Target, a DUF2093 domain-containing protein from Bartonella: MFSSDEREAIIHYSSGGYKIVKYGTYTLCAVSGQKIPIDDLKYWNHKRQEAYACCEFSYQRELECNSYLRQLLNTQK

Starting design, a 73-residue minibinder: MSKSASEKKVKKLIEVLKVFLEQHTENGEKWKKLLEKAKTIEEAEKVLDEIAKNLSESYGEVLMFMYKKVLKQ

The predicted pose of the binder on its target:
Amino acid sequence: MFSSDEREAIIHYSSGGYKIVKYGTYTLCAVSGQKIPIDDLKYWNHKRQEAYACCEFSYQRELECNSYLRQLLNTQK
Amino acid sequence: MSKSASEKKVKKLIEVLKVFLEQHTENGEKWKKLLEKAKTIEEAEKVLDEIAKNLSESYGEVLMFMYKKVLKQ
Repeated sequence: MFSSDEREAIIHYSSGGYKIVKYGTYTLCAVSGQKIPIDDLKYWNHKRQEAYACCEFSYQRELECNSYLRQLLNTQK
Repeated sequence: MSKSASEKKVKKLIEVLKVFLEQHTENGEKWKKLLEKAKTIEEAEKVLDEIAKNLSESYGEVLMFMYKKVLKQ
């Protein structure tokens, strides 16, 4: 609406990369909801088909989705 | 520095790496066997480096981030 050149891409992720299924200029971070320009897209999880704005958000999402990993890191205080 | 504290960090690192391998590789059994043999942080880091080389850059960076969180770099 306001962004004349911005539209959300539809992306298919694999373990080694991604491909654009539907043209767009950005995707959304699954953790923060912020726009990730396709040229800056570096972090994703192919099993969940999710993208992340930075490495820390990717790490946070791993903890959110894995209770055993949370237990290991949370009970080690 | 206590030897027990260092051993606890190595054990924790190994368990985190095993969990990551199960979720992000289809056949991580050889890596798990190598990790189980590691007794020092240096030995575990050698295995970590080999694992990271066999992952995409994305997954390798996440793995290194987890490692840093365990060691509180």

The site combines a largely polar target loop around K42 to K47, the nearby S15, and helices that display C55, Y59, E62, Y68, L69, L72 and L73. The binder meets it mainly with helices 1 and 4. All structures and effects on binding described here are computed estimates, and none has been measured. Each trial mutates the parent sequence, the best design so far, and is compared with it.

## Trial 1

What happens with F65->R in binder helix 4?

Prediction: The modelled interface deteriorates. Binder F65 rests against target C55, E56 and Y59, whereas the arginine variant has no reliable placement. A charged side chain is probably a poor substitute for the nonpolar ring, even with an acidic target residue nearby.

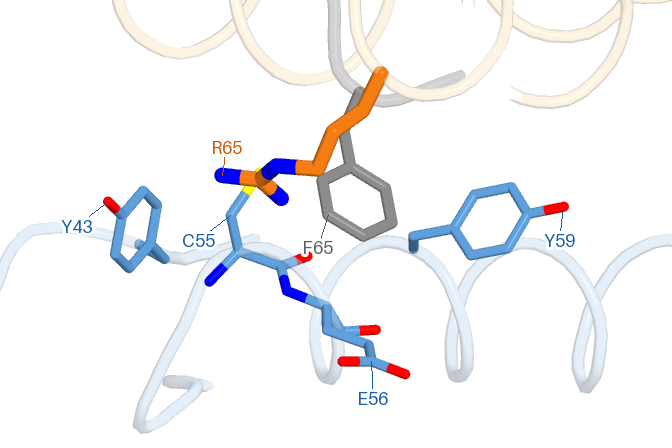
F65->R laid onto the parent's pose, with the old side chain gray, the new one orange, and target Y43, C55, E56 and Y59 blue. These views use one predicted model apiece and draw its polar contacts as dashes; only those that persist from model to model count as bonds in the text.

## Trial 2

How does V16->F/Q23->T/H24->E in helix 1 fare?

Prediction: Predicted affinity decreases. In the parent, V16 touches target L69 and L73, the Q23 backbone hydrogen-bonds to target K47, and H24 bonds to target E62. The variant's pose is uncertain. Crowding at position 16 or repulsion between the new glutamate and target E62 is plausible, but neither is isolated.

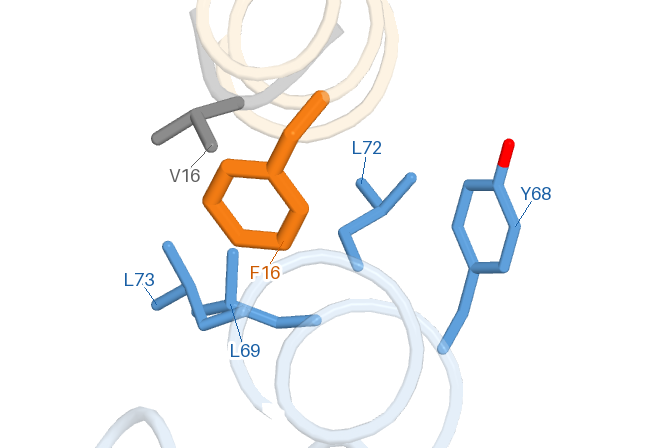
V16->F laid onto the parent's pose, beside target Y68, L69, L72 and L73.

## Trial 3

What does S58->T do in helix 4?

Prediction: It is predicted to be very harmful. Binder S58 hydrogen-bonds to the backbone of target K42 and lies against target W44. With threonine, no dependable complex emerges, which suggests there is little room for an added methyl group.

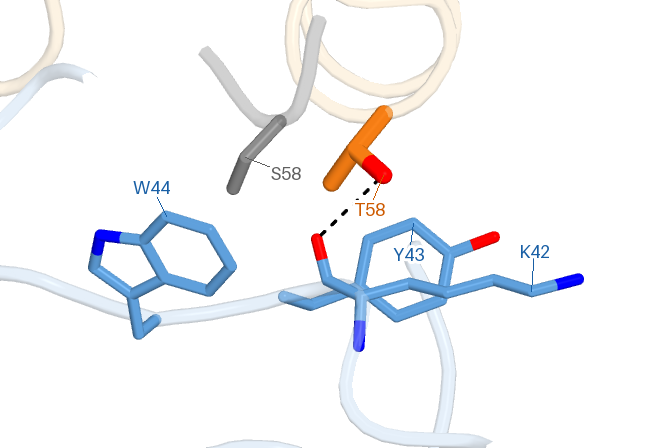
S58->T with target K42, Y43 and W44.

## Trial 4

What follows from E26->D in the loop after helix 1?

Prediction: Predicted affinity increases greatly. Binder E26 has no steady partner, but D26 hydrogen-bonds to target S15 and H46. The shorter side chain probably holds the same charge in a better place. Binder Q23 also gains a bond to target R48, the binder's T25 backbone gains one to target K47, and binder M66 trades target E62 for L69. D26 enters the parent sequence.

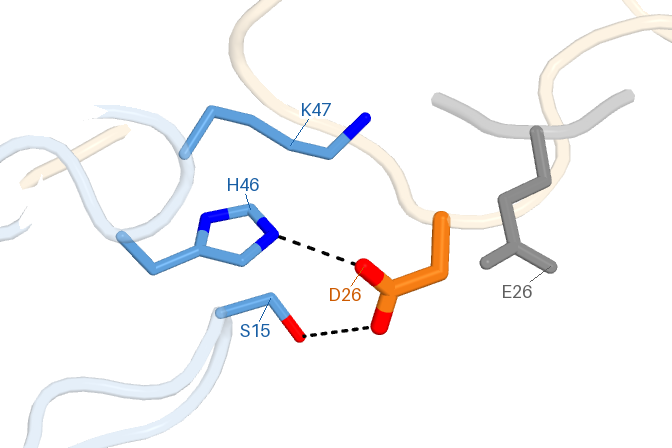
E26->D with target S15, H46 and K47.

## Trial 5

How does M66->F in helix 4 compare?

Prediction: It comes out behind in the prediction. The ring keeps methionine's contacts with target Y59 and L69 and adds E62, while binder S58 gains packing against target K42. These contacts do not explain the setback, and the parent keeps M66.

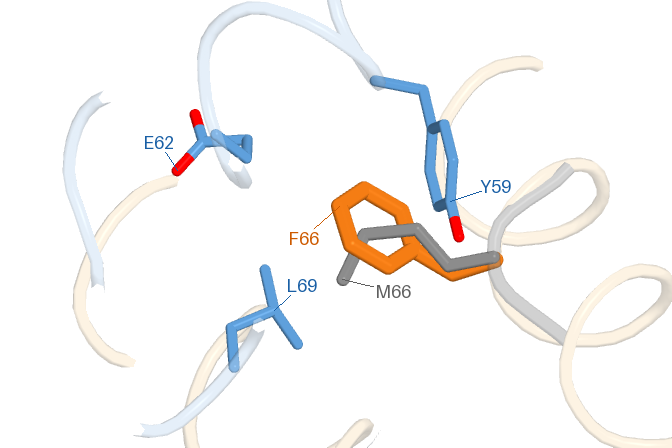
M66->F with target Y59, E62 and L69.

## Trial 6

What is the effect of E15->L in helix 1?

Prediction: The modelled interface deteriorates sharply. Leucine still touches target L72 but cannot make glutamate's hydrogen bond to target Y68. Despite some new packing elsewhere, binder Q23 loses its bond to target R48, and binder Y59 its bonds to target H46. The glutamate may help align the binder in this parent.

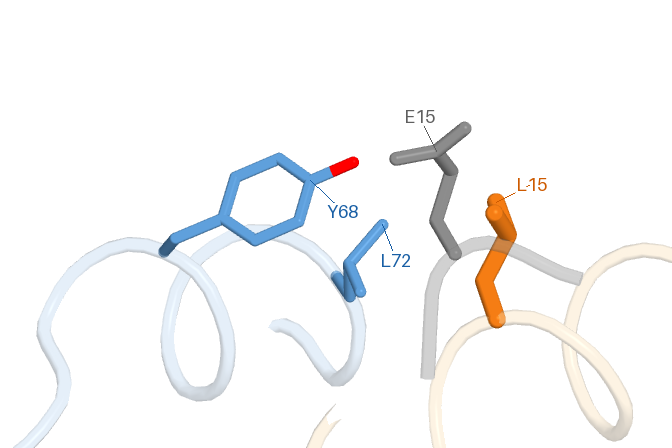
E15->L with target Y68 and L72.

## Trial 7

What does E43->Q do in helix 3?

Prediction: It is predicted to be harmless, with no clear gain. Neither side chain makes lasting contact with the target, which probably explains why the charge matters little. The parent keeps E43.

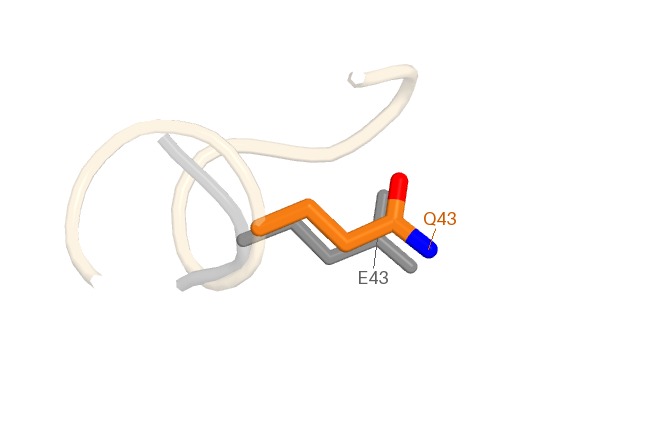
E43->Q, with no target residue close enough to draw.

## Trial 8

How does V19->I/Q23->G/M66->F, spanning helices 1 and 4, fare?

Prediction: Predicted affinity decreases steeply. Binder I19 keeps target Y68 and binder F66 reaches target Y59 and E62, but both positions lose target L69. Glycine gives up glutamine's bonds to target N45 and R48 and its contact with E62, leaving a backbone bond to N45. Thinner packing around target L69 may contribute, though no single mutation can be blamed.

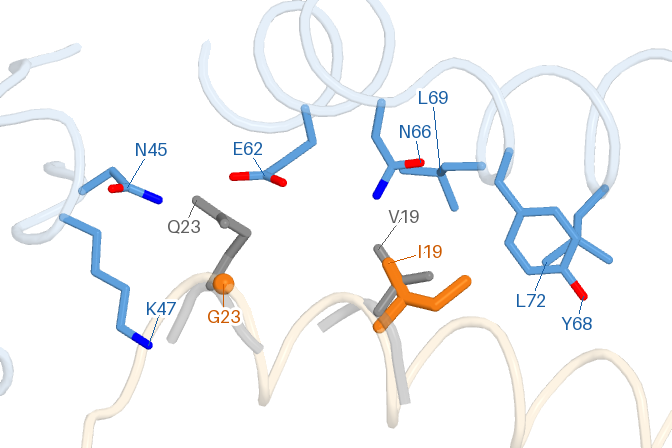
Q23->G and V19->I with target N45, K47, E62, N66, Y68, L69 and L72.

## Trial 9

What happens with Q23->E/Y59->D/K69->R in helices 1 and 4?

Prediction: The set is predicted to impair binding severely. Binder Y59 nestles among target S15, W44, N45 and H46 and hydrogen-bonds to H46, while aspartate only grazes S15 and W44. Binder E23 forms a salt bridge with target R48 but sits near the like charge of target E62. Binder R69 touches target Y59 as lysine does. The lost tyrosine and the charge repulsion are both possible causes.

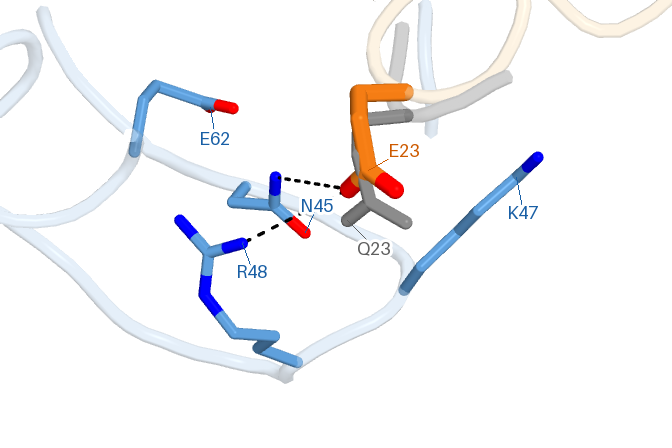
Q23->E with target N45, K47, R48 and E62.

## Trial 10

What follows from E61->Q in helix 4?

Prediction: Predicted affinity decreases. Both side chains hydrogen-bond to target Y43 and lie against it, so the contacts offer no explanation. The negative charge may be useful near target K42.

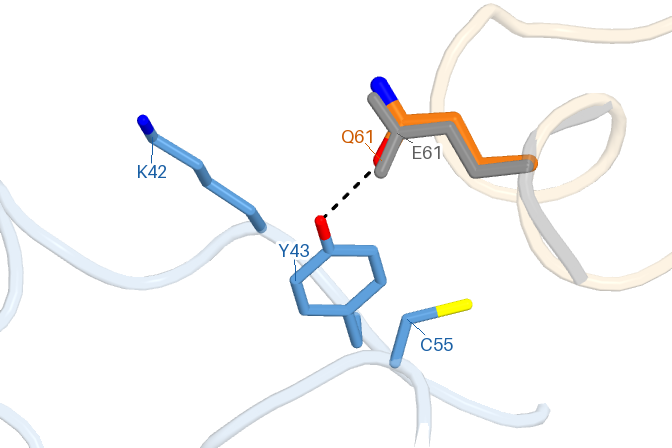
E61->Q with target K42, Y43 and C55.

## Trial 11

How does T25->L/D26->Q/F65->K, in the loop and helix 4, compare?

Prediction: It comes out far behind in the prediction. The parent bonds to target K47 through its T25 backbone and to target S15 and H46 through D26, while its F65 covers target C55, E56 and Y59. The variant cannot be placed with confidence. A positive charge at position 65 echoes trial 1, but the loop mutations may also contribute.

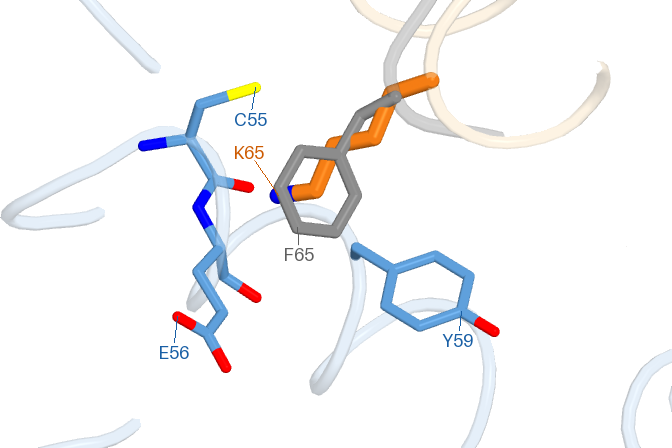
F65->K laid onto the parent's pose, beside target C55, E56 and Y59.

## Trial 12

What is the effect of V19->I/S58->G/M66->F in helices 1 and 4?

Prediction: The modelled interface improves. Binder I19 retains target Y68 and L69, and binder F66 adds target E62 and L73 to methionine's partners, Y59 and L69. Glycine gives up serine's bond to target K42 and its packing on W44, merely brushing K42 and Y43. Binder V62 gains contact with target S58.

M66->F falls behind alone, as it does with V19->I in trial 8, where the glycine is at position 23 instead. Removing the side chain at binder position 58 may let the larger nonpolar groups settle, although S58->G is not tested alone. All three mutations join D26 in the parent sequence.

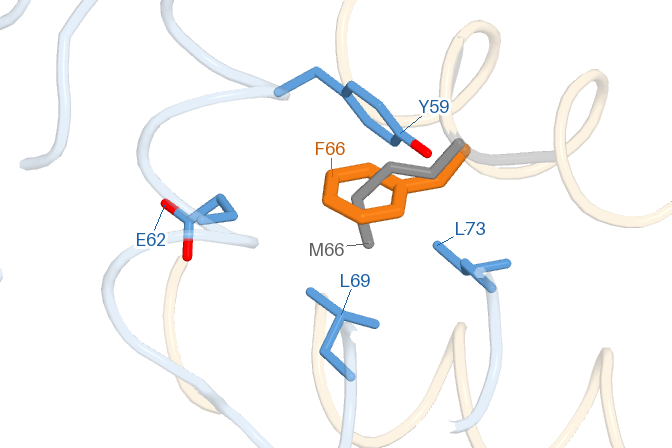
M66->F with target Y59, E62, L69 and L73.

## Trial 13

What happens with Q23->E/E43->Q/Y59->D in helices 1, 3 and 4?

Prediction: The combination is predicted to be harmful. Binder E23 keeps target N45 and E62 and forms a salt bridge with R48, while binder Q43 has no steady contact. Binder D59 loses tyrosine's hold on the target loop, only skimming K42 and W44, and binder D26 loses its bond to target S15. The missing ring is the likeliest cause, though it is not isolated.

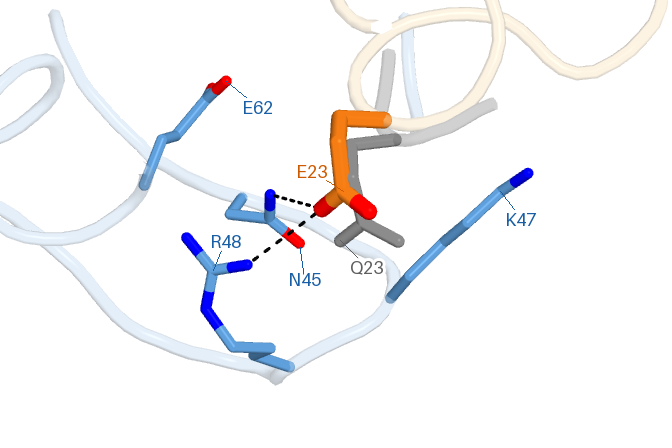
Q23->E with target N45, K47, R48 and E62.

## Trial 14

What does F66->D do in helix 4?

Prediction: Predicted affinity decreases greatly. Of the ring's target partners, Y59, E62, L69 and L73, aspartate keeps only Y59. Binder F20 picks up some of that packing, but other contacts disappear, including the bond from binder Q23 to target R48. A short acid probably suits neither the target's leucines nor its E62.

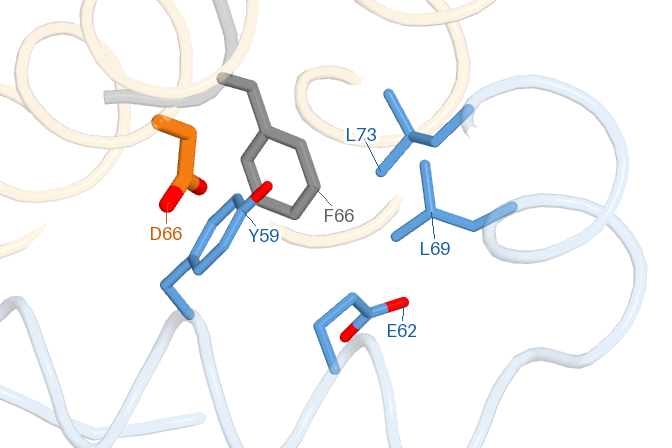
F66->D with target Y59, E62, L69 and L73.

## Trial 15

How does K3->L/Q23->G/S56->T, in helix 1 and the loop before helix 4, fare?

Prediction: Predicted affinity is essentially unchanged, and the parent stays. Binder position 3 has no steady contact either way, and binder T56 rests on target G16, which serine only brushes. Glycine again reduces glutamine's network to a backbone bond with target N45. Binder Q23 thus appears dispensable here, unless the other mutations compensate.

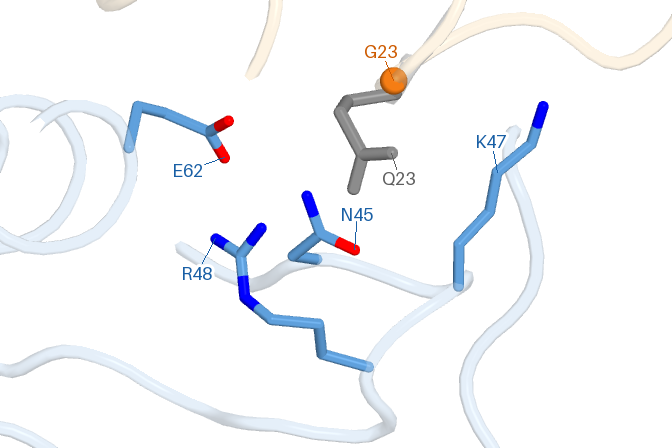
Q23->G with target N45, K47, R48 and E62.

## Trial 16

What follows from V16->D/Q23->S/G58->A in helices 1 and 4?

Prediction: The modelled interface deteriorates badly, leaving no trustworthy pose. Aspartate puts a charge where binder V16 meets target L69, L72 and L73, which is probably costly. Serine may fall short of glutamine's partners, target N45 and R48, and alanine adds bulk near target K42 and Y43. Their shares cannot be separated.

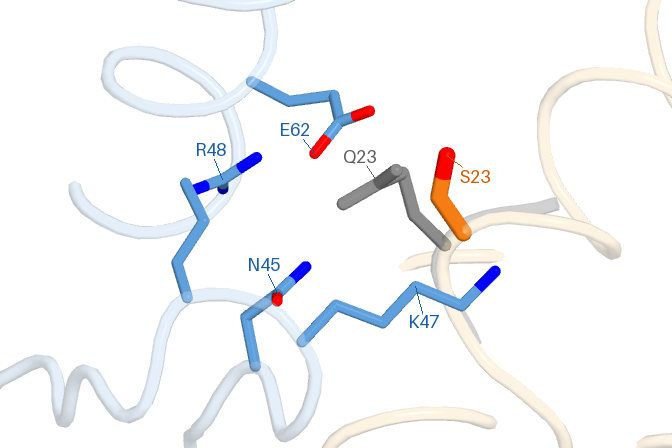
Q23->S with target N45, K47, R48 and E62.

## Trial 17

What is the effect of E61->D in helix 4?

Prediction: It comes out level in the prediction. In this parent, E61 forms a salt bridge with target K42 as well as bonding to and touching target Y43, and aspartate does the same. Together with trial 10, this suggests that charge matters more than length. E61 stays.

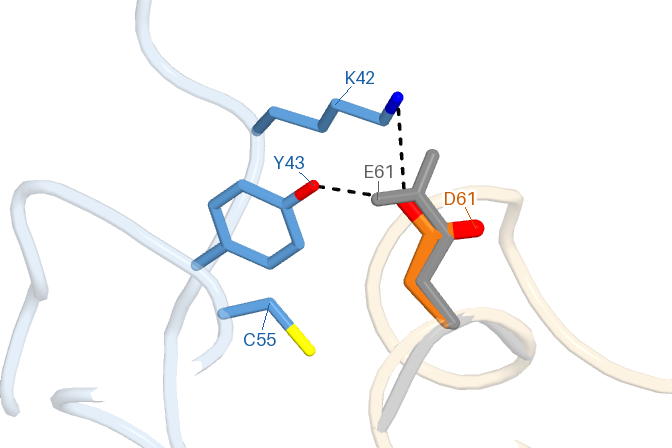
E61->D with target K42, Y43 and C55.

## Trial 18

How does Q23->E/E57->Q/E61->Q in helices 1 and 4 compare?

Prediction: It is predicted to impair binding greatly. Binder positions 57 and 61 both lose their salt bridges to target K42, although Q61 still holds target Y43. Binder E23 exchanges glutamine's contacts for a backbone bond to target K47, and binder T25 loses its own bond there. Leaving target K42 without its acidic partners is a plausible part of the cost.

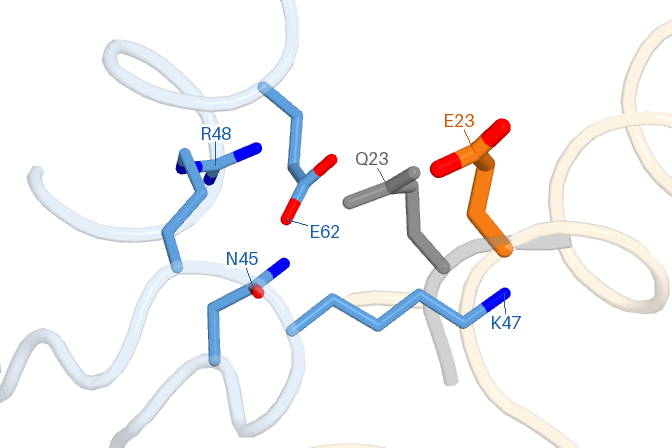
Q23->E with target N45, K47, R48 and E62.

## Trial 19

What happens with F65->M in helix 4?

Prediction: It is predicted to be harmless but no real help, so F65 stays. Methionine covers the same target C55, E56 and Y59, though binder V62 loses touch with target S58. Set beside the arginine and lysine variants, this suggests that nonpolar bulk matters more than aromaticity.

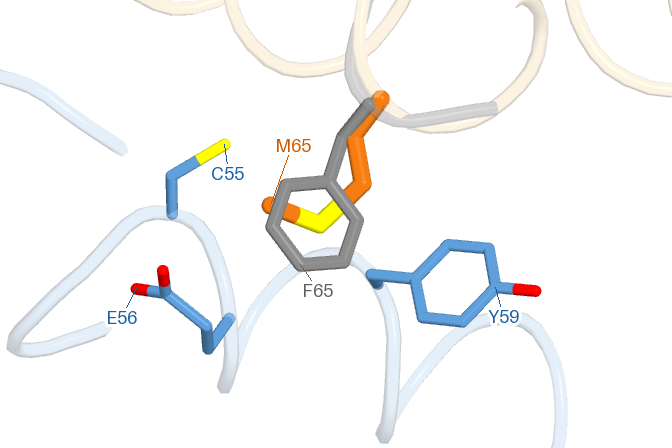
F65->M with target C55, E56 and Y59.

## The final design

The best design comes from trial 12. It carries V19->I/E26->D/S58->G/M66->F, has a confidently modelled interface, and comes out far ahead of the start in the prediction.

Final sequence: MSKSASEKKVKKLIEVLKIFLEQHTDNGEKWKKLLEKAKTIEEAEKVLDEIAKNLSEGYGEVLMFFYKKVLKQ

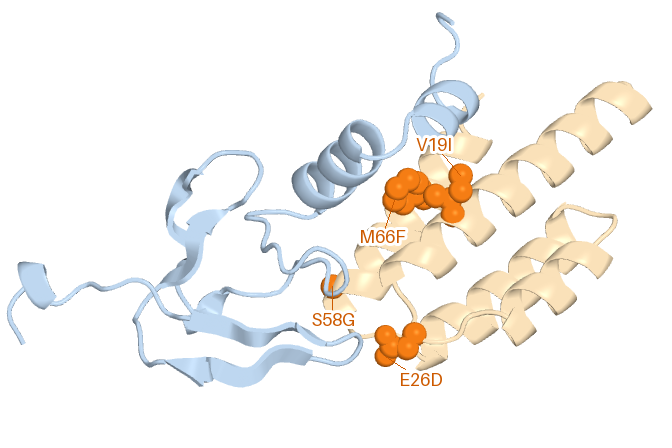
The final complex, with the target pale blue, the binder pale orange, and the side chains changed by V19->I/E26->D/S58->G/M66->F as orange spheres.

The predictions favor a binder that covers the target's helices with nonpolar side chains. Binder V16 and I19 meet the target's leucine-rich patch, and phenylalanine or methionine at binder position 65 covers target C55 and Y59. Binder F66 spans target Y59, L69 and L73, but its gain over methionine appears only in the company of I19 and G58.

Against the target's loops, the predictions favor well-placed polar groups: binder D26 for target S15 and H46, binder Y59 for target W44 and H46, and an acid at binder position 61, perhaps also 57, for target K42. Binder E15 is preferred over leucine, while position 43 tolerates glutamine and position 23 can lose its side chain in at least one setting.

They disfavor threonine at binder position 58, arginine at 65 and aspartate at 66. Aspartate at 16 or 59, glutamate at 23 and lysine at 65 also look risky, though that evidence comes only from combined mutations.